Replacing side chains in a nanobody designed against HPr

The starting design is a 124-residue nanobody that sits against the phosphocarrier protein HPr from Clostridia, touching it with all three CDR loops. Everything described here, structures and outcomes alike, is predicted by computation, and none of it comes from an assay.

Target sequence: MKNLEIELTNETGLHARPASLFIREASKYTSDIVVVKDGTEYNGKSIMGILSMGATKGDKLNIKIDGSDEEEAYEGLKNLFENEIK

Starting nanobody sequence: QVQLQESGGGLVQAGGSLRLSCAASGRISSDAAMGWFRQAPGKEREFVAAVLWLLGYTYYADSVKGRFTISRDNAKNTVFLQMNSLKPEDTAVYYCAGKDVPSGIDAPERYDYWGKGTQVTVSS

Predicted complex (target, then binder):
């Protein structure tokens, strides 16, 4: 299991476009991906789930990644937040 | 449960084109991914292409990039595969498949429902 800790710094957080990019990346992996915000767990592979989370700038997320490709998923999602979600 | 029916397969000369269709009966989840896989005799089923149902993002196997295009029409509950520049090695039974949550988009074992397949034969 890998944990990716993220603080959202972009103006829109994980709304519309950032959420879409997150799902596009997460869908590539067979690992389970669970996003934790304020103690609540959201399915990281459900666009409806991610949108319902309502994550905004300044929110802290813990992304739990568990599976055979967890290293690739961790690096892919880390790169997404560092380089594509702004 | 969603039922899938493929059409559009057949015999075509190398360099030719075919368009496959996959009609879905029943509700496709907004979170779903829909895809095409293929299986040649004596080989394992291999990923060809997939599309996220709501978002429209597409994924392709390296062997078909630039030649094949997946698309979907949400209103008609239909997925398409446009196959151009066909090669003899594209000869296979092509399967439409779907999954309610897109996990491992290129992993056939992660897909929940499957069509019966349509034969594509590319002659040299």
């Amino acid at each position: 299991m890998k944990n990716l800790e993220i603080e959202l710094t972009n103006e829109t957080g994980l709304h519309a476009r950032p959420a879409s990019l997150f799902i596009r990346e997460a869908s590539k992996y067979t690992s389970d991906i669970v996003v934790v915000k304020d103690g609540t767990e959201y399915n990281g592979k459900s666009i409806m789930g991610i949108l319902s989370m309502g994550a905004t700038k300044g929110d802290k997320l813990n992304i739990k990644i568990d599976g055979s490709d967890e290293e690739e998923a961790y690096e892919g999602l880390k790169n997404l937040f560092e380089n594509e979600i702004k | 449960q969603v039922q899938l029916q493929e059409s559009g397969g057949g015999l075509v000369q190398a360099g030719g084109s075919l368009r496959l269709s996959c009609a879905a009966s029943g509700r496709i989840s907004s979170d779903a991914a829909m895809g095409w896989f293929r299986q040649a005799p004596g080989k394992e089923r291999e990923f060809v292409a997939a599309v996220l149902w709501l978002l429209g993002y597409t994924y392709y196997a390296d062997s078909v990039k630039g030649r094949f295009t997946i698309s979907r029409d949400n209103a008609k509950n239909t997925v398409f595969l446009q196959m151009n520049s066909l090669k003899p090695e594209d000869t296979a039974v092509y399967y439409c498949a779907g999954k309610d949550v897109p996990s491992g988009i290129d992993a056939p074992e992660r897909y929940d429902y499957w069509g019966k397949g349509t034969q594509v034969t590319v002659s040299s």

Residues are numbered sequentially along each chain, not by an antibody convention. In CDR1, the nanobody's Asp31 lies against the target's Ser46 and hydrogen bonds to it and to the backbone of Ile47 and Met48. CDR2 covers a target helix. Its Leu55 packs against Ser20 and Ile23 there and against nearby Ile47, its Tyr57 rests on Ser20 and Arg24, and its Tyr59 lies along Arg24 and Lys28 while hydrogen bonding to the Arg24 backbone.

CDR3 meets the end of that helix and the neighboring loops. The nanobody's Val101 and Ser103 touch the target's Lys45, with Ser103 also hydrogen bonding to it. Pro102 rests on the target's Ser27, and Arg110 on its Thr30. Gly104 forms backbone-to-backbone hydrogen bonds with the target's Ser27 and Tyr29, as Ile105 does with Ser27.

Each candidate carries replacements in the nanobody and is compared with the working design, meaning the best so far. At first this is the starting design.

Pro102Tyr/Ser103Asp, in CDR3, underperforms in silico. The tyrosine keeps the proline's contact with the target's Ser27 and also reaches Ile23 and Lys45. The aspartate still touches Lys45 but lacks the serine's hydrogen bond, although its charge looks suited to a lysine. Elsewhere, the nanobody's Leu55 leaves the target's Ile47, and Val101 leaves Lys45. The wider reach may come at the cost of the loop's fit, but the two effects cannot be separated. Neither replacement is kept.

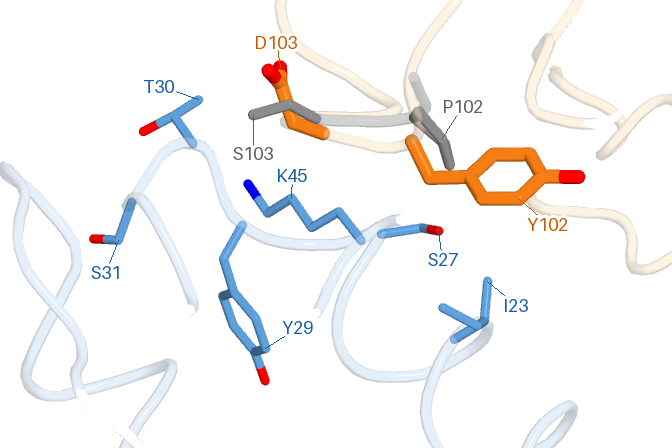
Pro102Tyr/Ser103Asp near the target's Ile23, Ser27 and Lys45, with old side chains in gray, new ones in orange and target residues in blue. In every panel, a dashed line is a polar contact in that particular model; the text follows the consensus of the predictions, so the two can differ.

Asp31Tyr/Leu55Pro is predicted to diminish binding sharply. No reliable pose emerges, so any explanation rests on the old contacts. Tyrosine in CDR1 removes the carboxylate facing the target's Ser46, Ile47 and Met48. Proline in CDR2 shortens the side chain that covered Ser20, Ile23 and Ile47, and it constrains the backbone. Either could be damaging, and the pair is discarded.

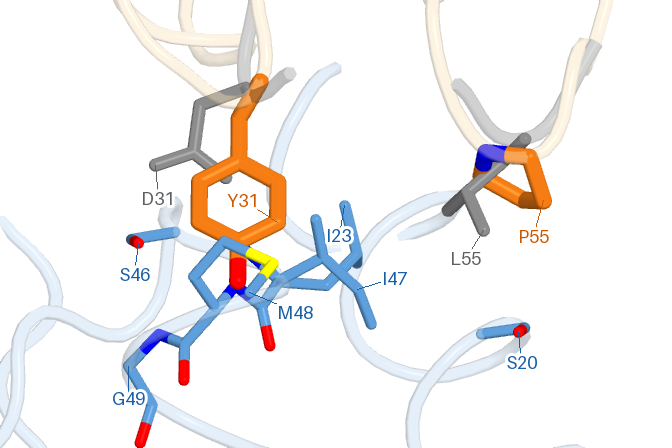
Asp31Tyr/Leu55Pro laid onto the working design's pose, near the target's Ser20, Ile23, Ser46, Ile47 and Met48.

Asp31Ala is predicted to be very harmful. This replacement alone leaves the nanobody without a dependable placement. The target's Ile47 and Met48 lie at the start of a helix, where backbone NH groups typically lack partners, and an aspartate is well suited to cap them while bonding to Ser46. Alanine's methyl group can do neither, which probably explains the loss. Asp31 stays.

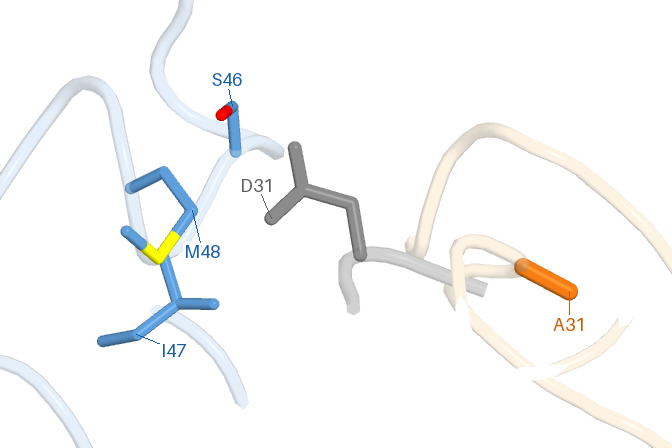
Asp31Ala laid onto the working design's pose, beside the target's Ser46, Ile47 and Met48.

With Leu52Phe, in CDR2, the candidate underperforms in silico. The leucine only grazes the target's Ile23, Arg24 and Ser27, whereas the phenylalanine packs against Lys45 and the pose shifts. The nanobody's Tyr57 and Tyr59 gain contact with Ser27, including a hydrogen bond from Tyr59 to its backbone. However, Asp31 loses its packing on Ser46 and its bond to the Ile47 backbone, and Leu55 leaves Ser20. The ring seems to gain its contact by displacing more useful ones, and the leucine is retained.

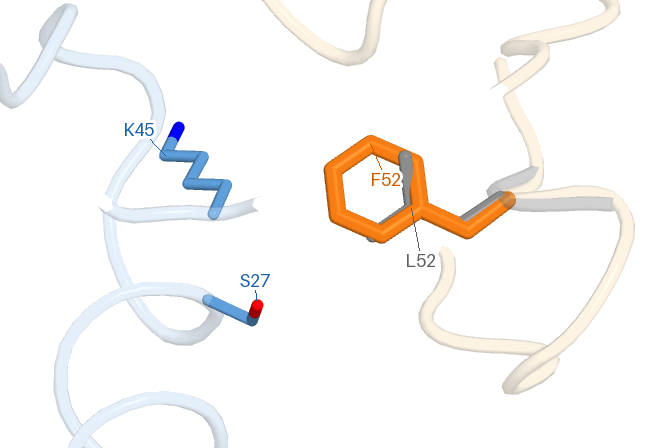
Leu52Phe near the target's Ser27 and Lys45, with the old nanobody laid onto the new pose.

Leu55Phe/Pro102Glu heavily underperforms in silico, yielding no trustworthy pose. Phenylalanine remains hydrophobic, but it may not fit where leucine lay against the target's Ser20, Ile23 and Ile47. Glutamate brings a charge to the spot on Ser27 and removes proline's restraint on CDR3. The blame cannot be divided, and both replacements are dropped.

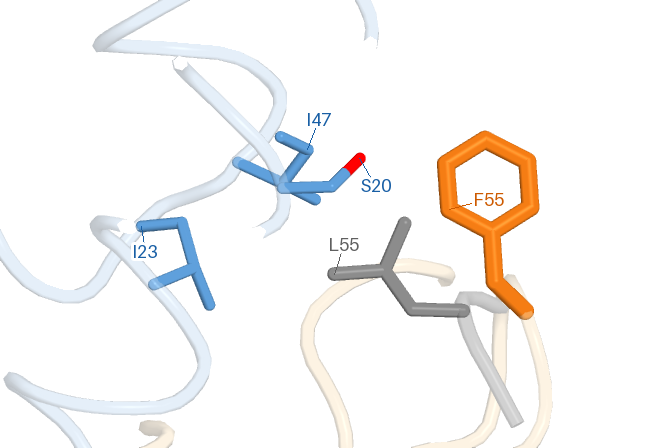
The Leu55Phe replacement laid onto the working design's pose, near the target's Ser20, Ile23 and Ile47.

Tyr57Phe, in CDR2, is predicted to boost binding. The ring packs on the target's Ser20 and Arg24 both before and after, so the contacts do not explain the gain. One possibility is that the hydroxyl, which made no hydrogen bond to the target, was costly to pull away from water. Phe57 enters the working design.

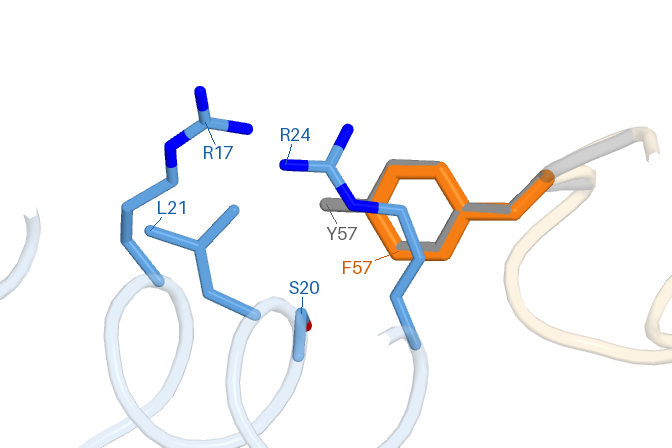
Tyr57Phe among the target's Arg17, Ser20, Leu21 and Arg24.

Lys99Ser/Asp106Asn outperforms the working design in silico. Neither CDR3 position touches the target consistently, before or after, but the nanobody's Ser103 gains a hydrogen bond to the backbone of the target's Thr30. Exchanging these charged side chains for neutral ones may let the loop settle into a better shape. Neither replacement can be credited individually, and both are carried forward with Phe57.

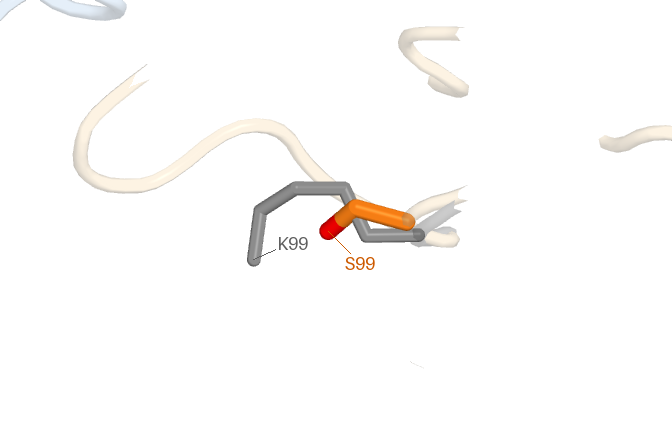
The Lys99Ser replacement, with no target residue close enough to be drawn.

Asp31Tyr, now by itself, is predicted to diminish binding severely. Again there is no credible pose, so this replacement needs no accompanying proline to disrupt the complex. Since small alanine and bulky tyrosine fare alike, the likeliest common cause is loss of the aspartate's hydrogen bonds to the target's Ser46 and the backbone of Ile47 and Met48. The working design is unchanged.

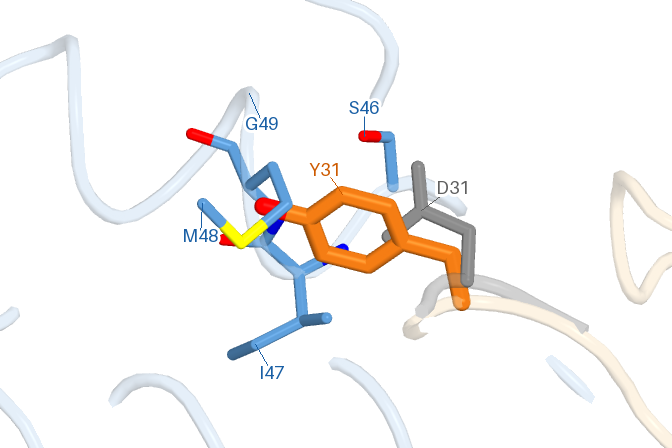
Asp31Tyr laid onto the working design's pose, beside the target's Ser46, Ile47, Met48 and Gly49.

For Leu55Thr/Ser103Met, the predicted effect is very harmful. The shorter, more polar threonine only brushes the target's Ser20 and gives up Ile23 and Ile47, although the nanobody's Leu54 now touches Ile47. Methionine packs on the target's Lys45 but lacks the serine's hydrogen bonds to Lys45 and the Thr30 backbone. The nanobody's Arg110 also loses a bond that it makes to that backbone in the working design. Lost hydrophobic cover and lost polar contacts may both contribute, and the pair is set aside.

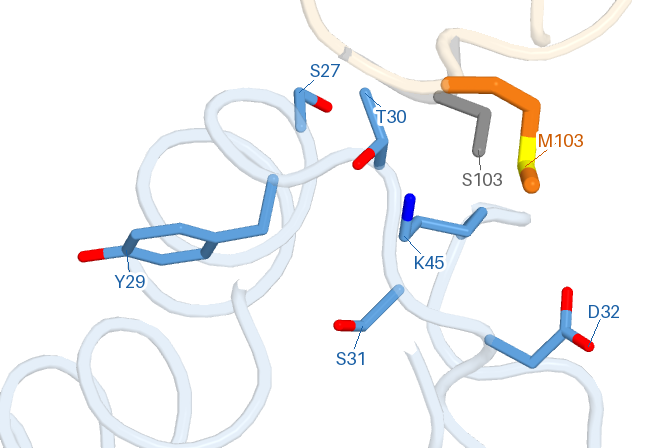
The Ser103Met replacement near the target's Ser27, Thr30 and Lys45.

Ser103Gly/Gly104Lys underperforms in silico by a wide margin. Glycine at 103 loses the serine's hydrogen bonds and scarcely reaches the target's Ser27 and Lys45. Lysine at 104 packs on Tyr29 and Thr30, but the backbone bonds to Ser27 and Tyr29 disappear. The nanobody's Pro102 gains contact with Lys45 and Ser46, while Tyr59 stops packing on Arg24 and Lys28 and Val101 leaves Lys45. New packing appears to be a poor substitute for the loop's hydrogen bonds, and neither replacement is adopted.

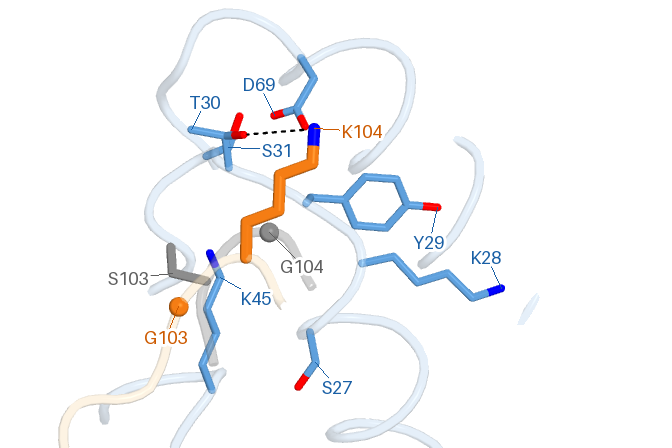
Ser103Gly/Gly104Lys near the target's Ser27, Tyr29, Thr30 and Lys45.

Ile105Tyr, in CDR3, is predicted to be harmful. The backbone bond to the target's Ser27 survives, and the new ring packs on Lys28. Yet the nanobody's Tyr59 loses its own contact with Lys28, and Ser103 loses its bond to the Thr30 backbone. The tyrosine seems to take over a neighbor's contact while disturbing the loop, so Ile105 remains.

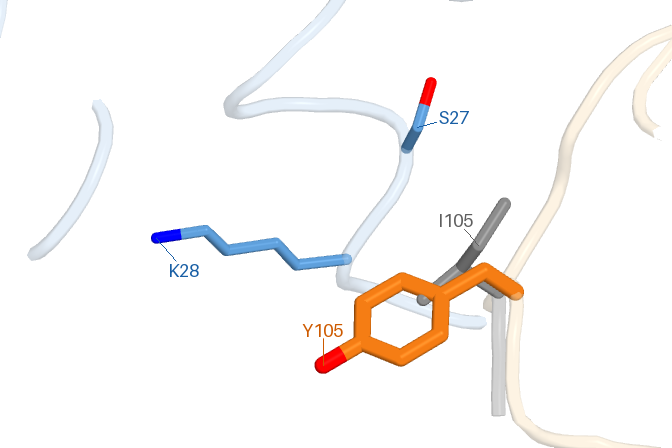
Ile105Tyr beside the target's Ser27 and Lys28.

Met34Leu is predicted to be harmless but brings no clear benefit. Neither side chain at this CDR1 position has a lasting contact with the target. The position usually faces a nanobody's core, where one hydrophobic residue can plausibly stand in for another. The working design keeps its methionine.

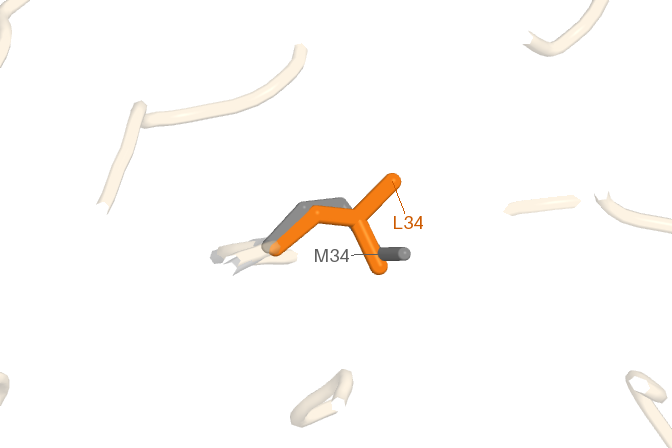
Met34Leu, with no target residue near enough to be drawn.

Ser30Val, also in CDR1, leaves predicted binding about the same. In the working design the serine packs on the target's Met48. Valine barely reaches it despite being more hydrophobic, and the nanobody's Asp31 loses its bond to the Met48 backbone. This edge of the interface apparently tolerates a small rearrangement, but the replacement is not taken up.

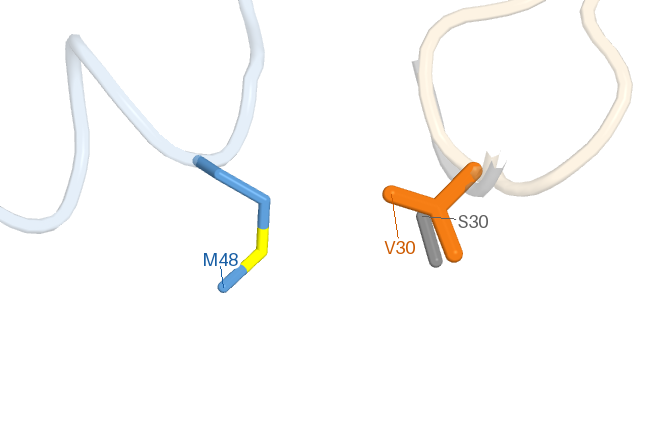
Ser30Val next to the target's Met48.

Leu52Ile/Gly104Ser is predicted to diminish binding greatly. Isoleucine retains only a faint contact with the target's Ser27. Serine at 104 skims Thr30 and Lys45 and lacks the glycine's backbone bonds to Ser27 and Tyr29. The nanobody's Arg110 gains a salt bridge with the target's Asp32, but Tyr59 stops packing on Arg24, Val101 on Lys45 and Pro102 on Ser27. Both serine and lysine at 104 lose the backbone pairing, suggesting that it needs glycine's small size or flexibility, though neither is tested alone. The candidate is discarded.

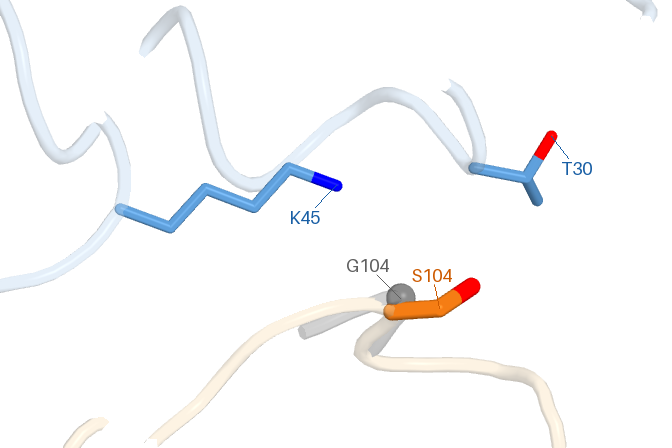
The Gly104Ser replacement near the target's Thr30 and Lys45, with the old nanobody laid onto the new pose.

Tyr59Lys, in CDR2, underperforms drastically in silico, and the nanobody finds no convincing pose. The tyrosine lay along the target's Arg24 and Lys28 and hydrogen bonded to the Arg24 backbone. Lysine removes the ring and its hydroxyl and brings a positive charge toward these positive residues, so lost packing and repulsion probably combine. Tyr59 is retained.

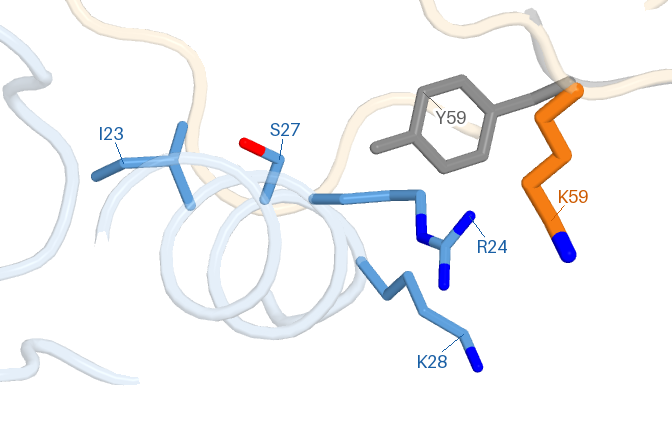
Tyr59Lys laid onto the working design's pose, near the target's Ile23, Arg24, Ser27 and Lys28.

Leu52Arg/Val101Phe is predicted to be very harmful, with no reliable placement on the target. Arginine puts a long, positive side chain near the target's Ile23, Arg24 and Ser27, while phenylalanine adds bulk where valine touched Lys45. Crowding and repulsion are both plausible, but neither replacement is isolated. The pair is not kept.

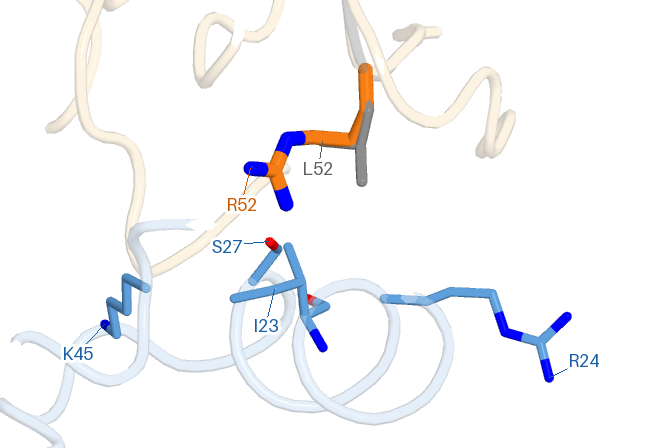
The Leu52Arg replacement laid onto the working design's pose, near the target's Ile23, Arg24, Ser27 and Lys45.

The best design overall carries Tyr57Phe/Lys99Ser/Asp106Asn. It far outperforms the starting design in silico, and its interface is predicted with confidence.

Final nanobody sequence: QVQLQESGGGLVQAGGSLRLSCAASGRISSDAAMGWFRQAPGKEREFVAAVLWLLGFTYYADSVKGRFTISRDNAKNTVFLQMNSLKPEDTAVYYCAGSDVPSGINAPERYDYWGKGTQVTVSS

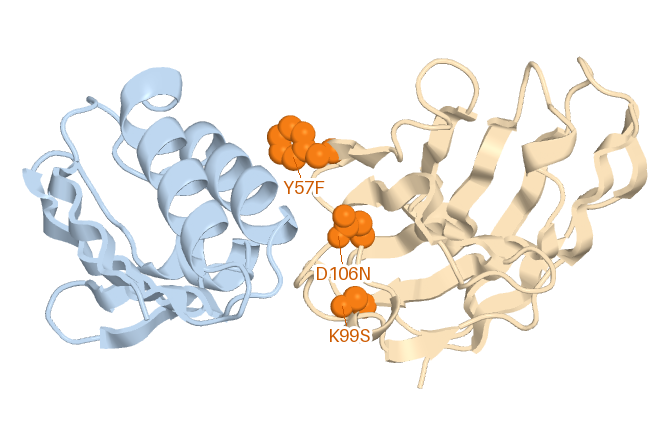
The whole final complex, with the target in pale blue, the nanobody in pale orange and the side chains that differ from the start as orange spheres.

Against this target, the predictions most clearly favor an aspartate at nanobody position 31, facing the target's Ser46 and the backbone of Ile47 and Met48, and a tyrosine at 59, along Arg24 and Lys28. At 57, a plain phenyl ring suits the target's Ser20 and Arg24 better than tyrosine. Leucine at 55 appears to fit the patch around Ile23 and Ile47, although its alternatives come only in paired replacements.

In CDR3, the predictions favor preserving the stretch from Val101 to Ile105, with the same caveat for all but Ile105. There, Ser103 offers a small hydroxyl to the target's Lys45 and Thr30, and Gly104 and Ile105 pair their backbone with the end of the helix around Ser27. Arg110 adds contact with Thr30. Serine at 99 and asparagine at 106 are favored as a pair despite making no steady contact, while positions 30 and 34 tolerate the modest replacements tried.

The predictions argue against removing the carboxylate at 31, placing a lysine opposite the target's Arg24 and Lys28, adding rings at 52 or 105, and trading established hydrogen bonds for extra packing.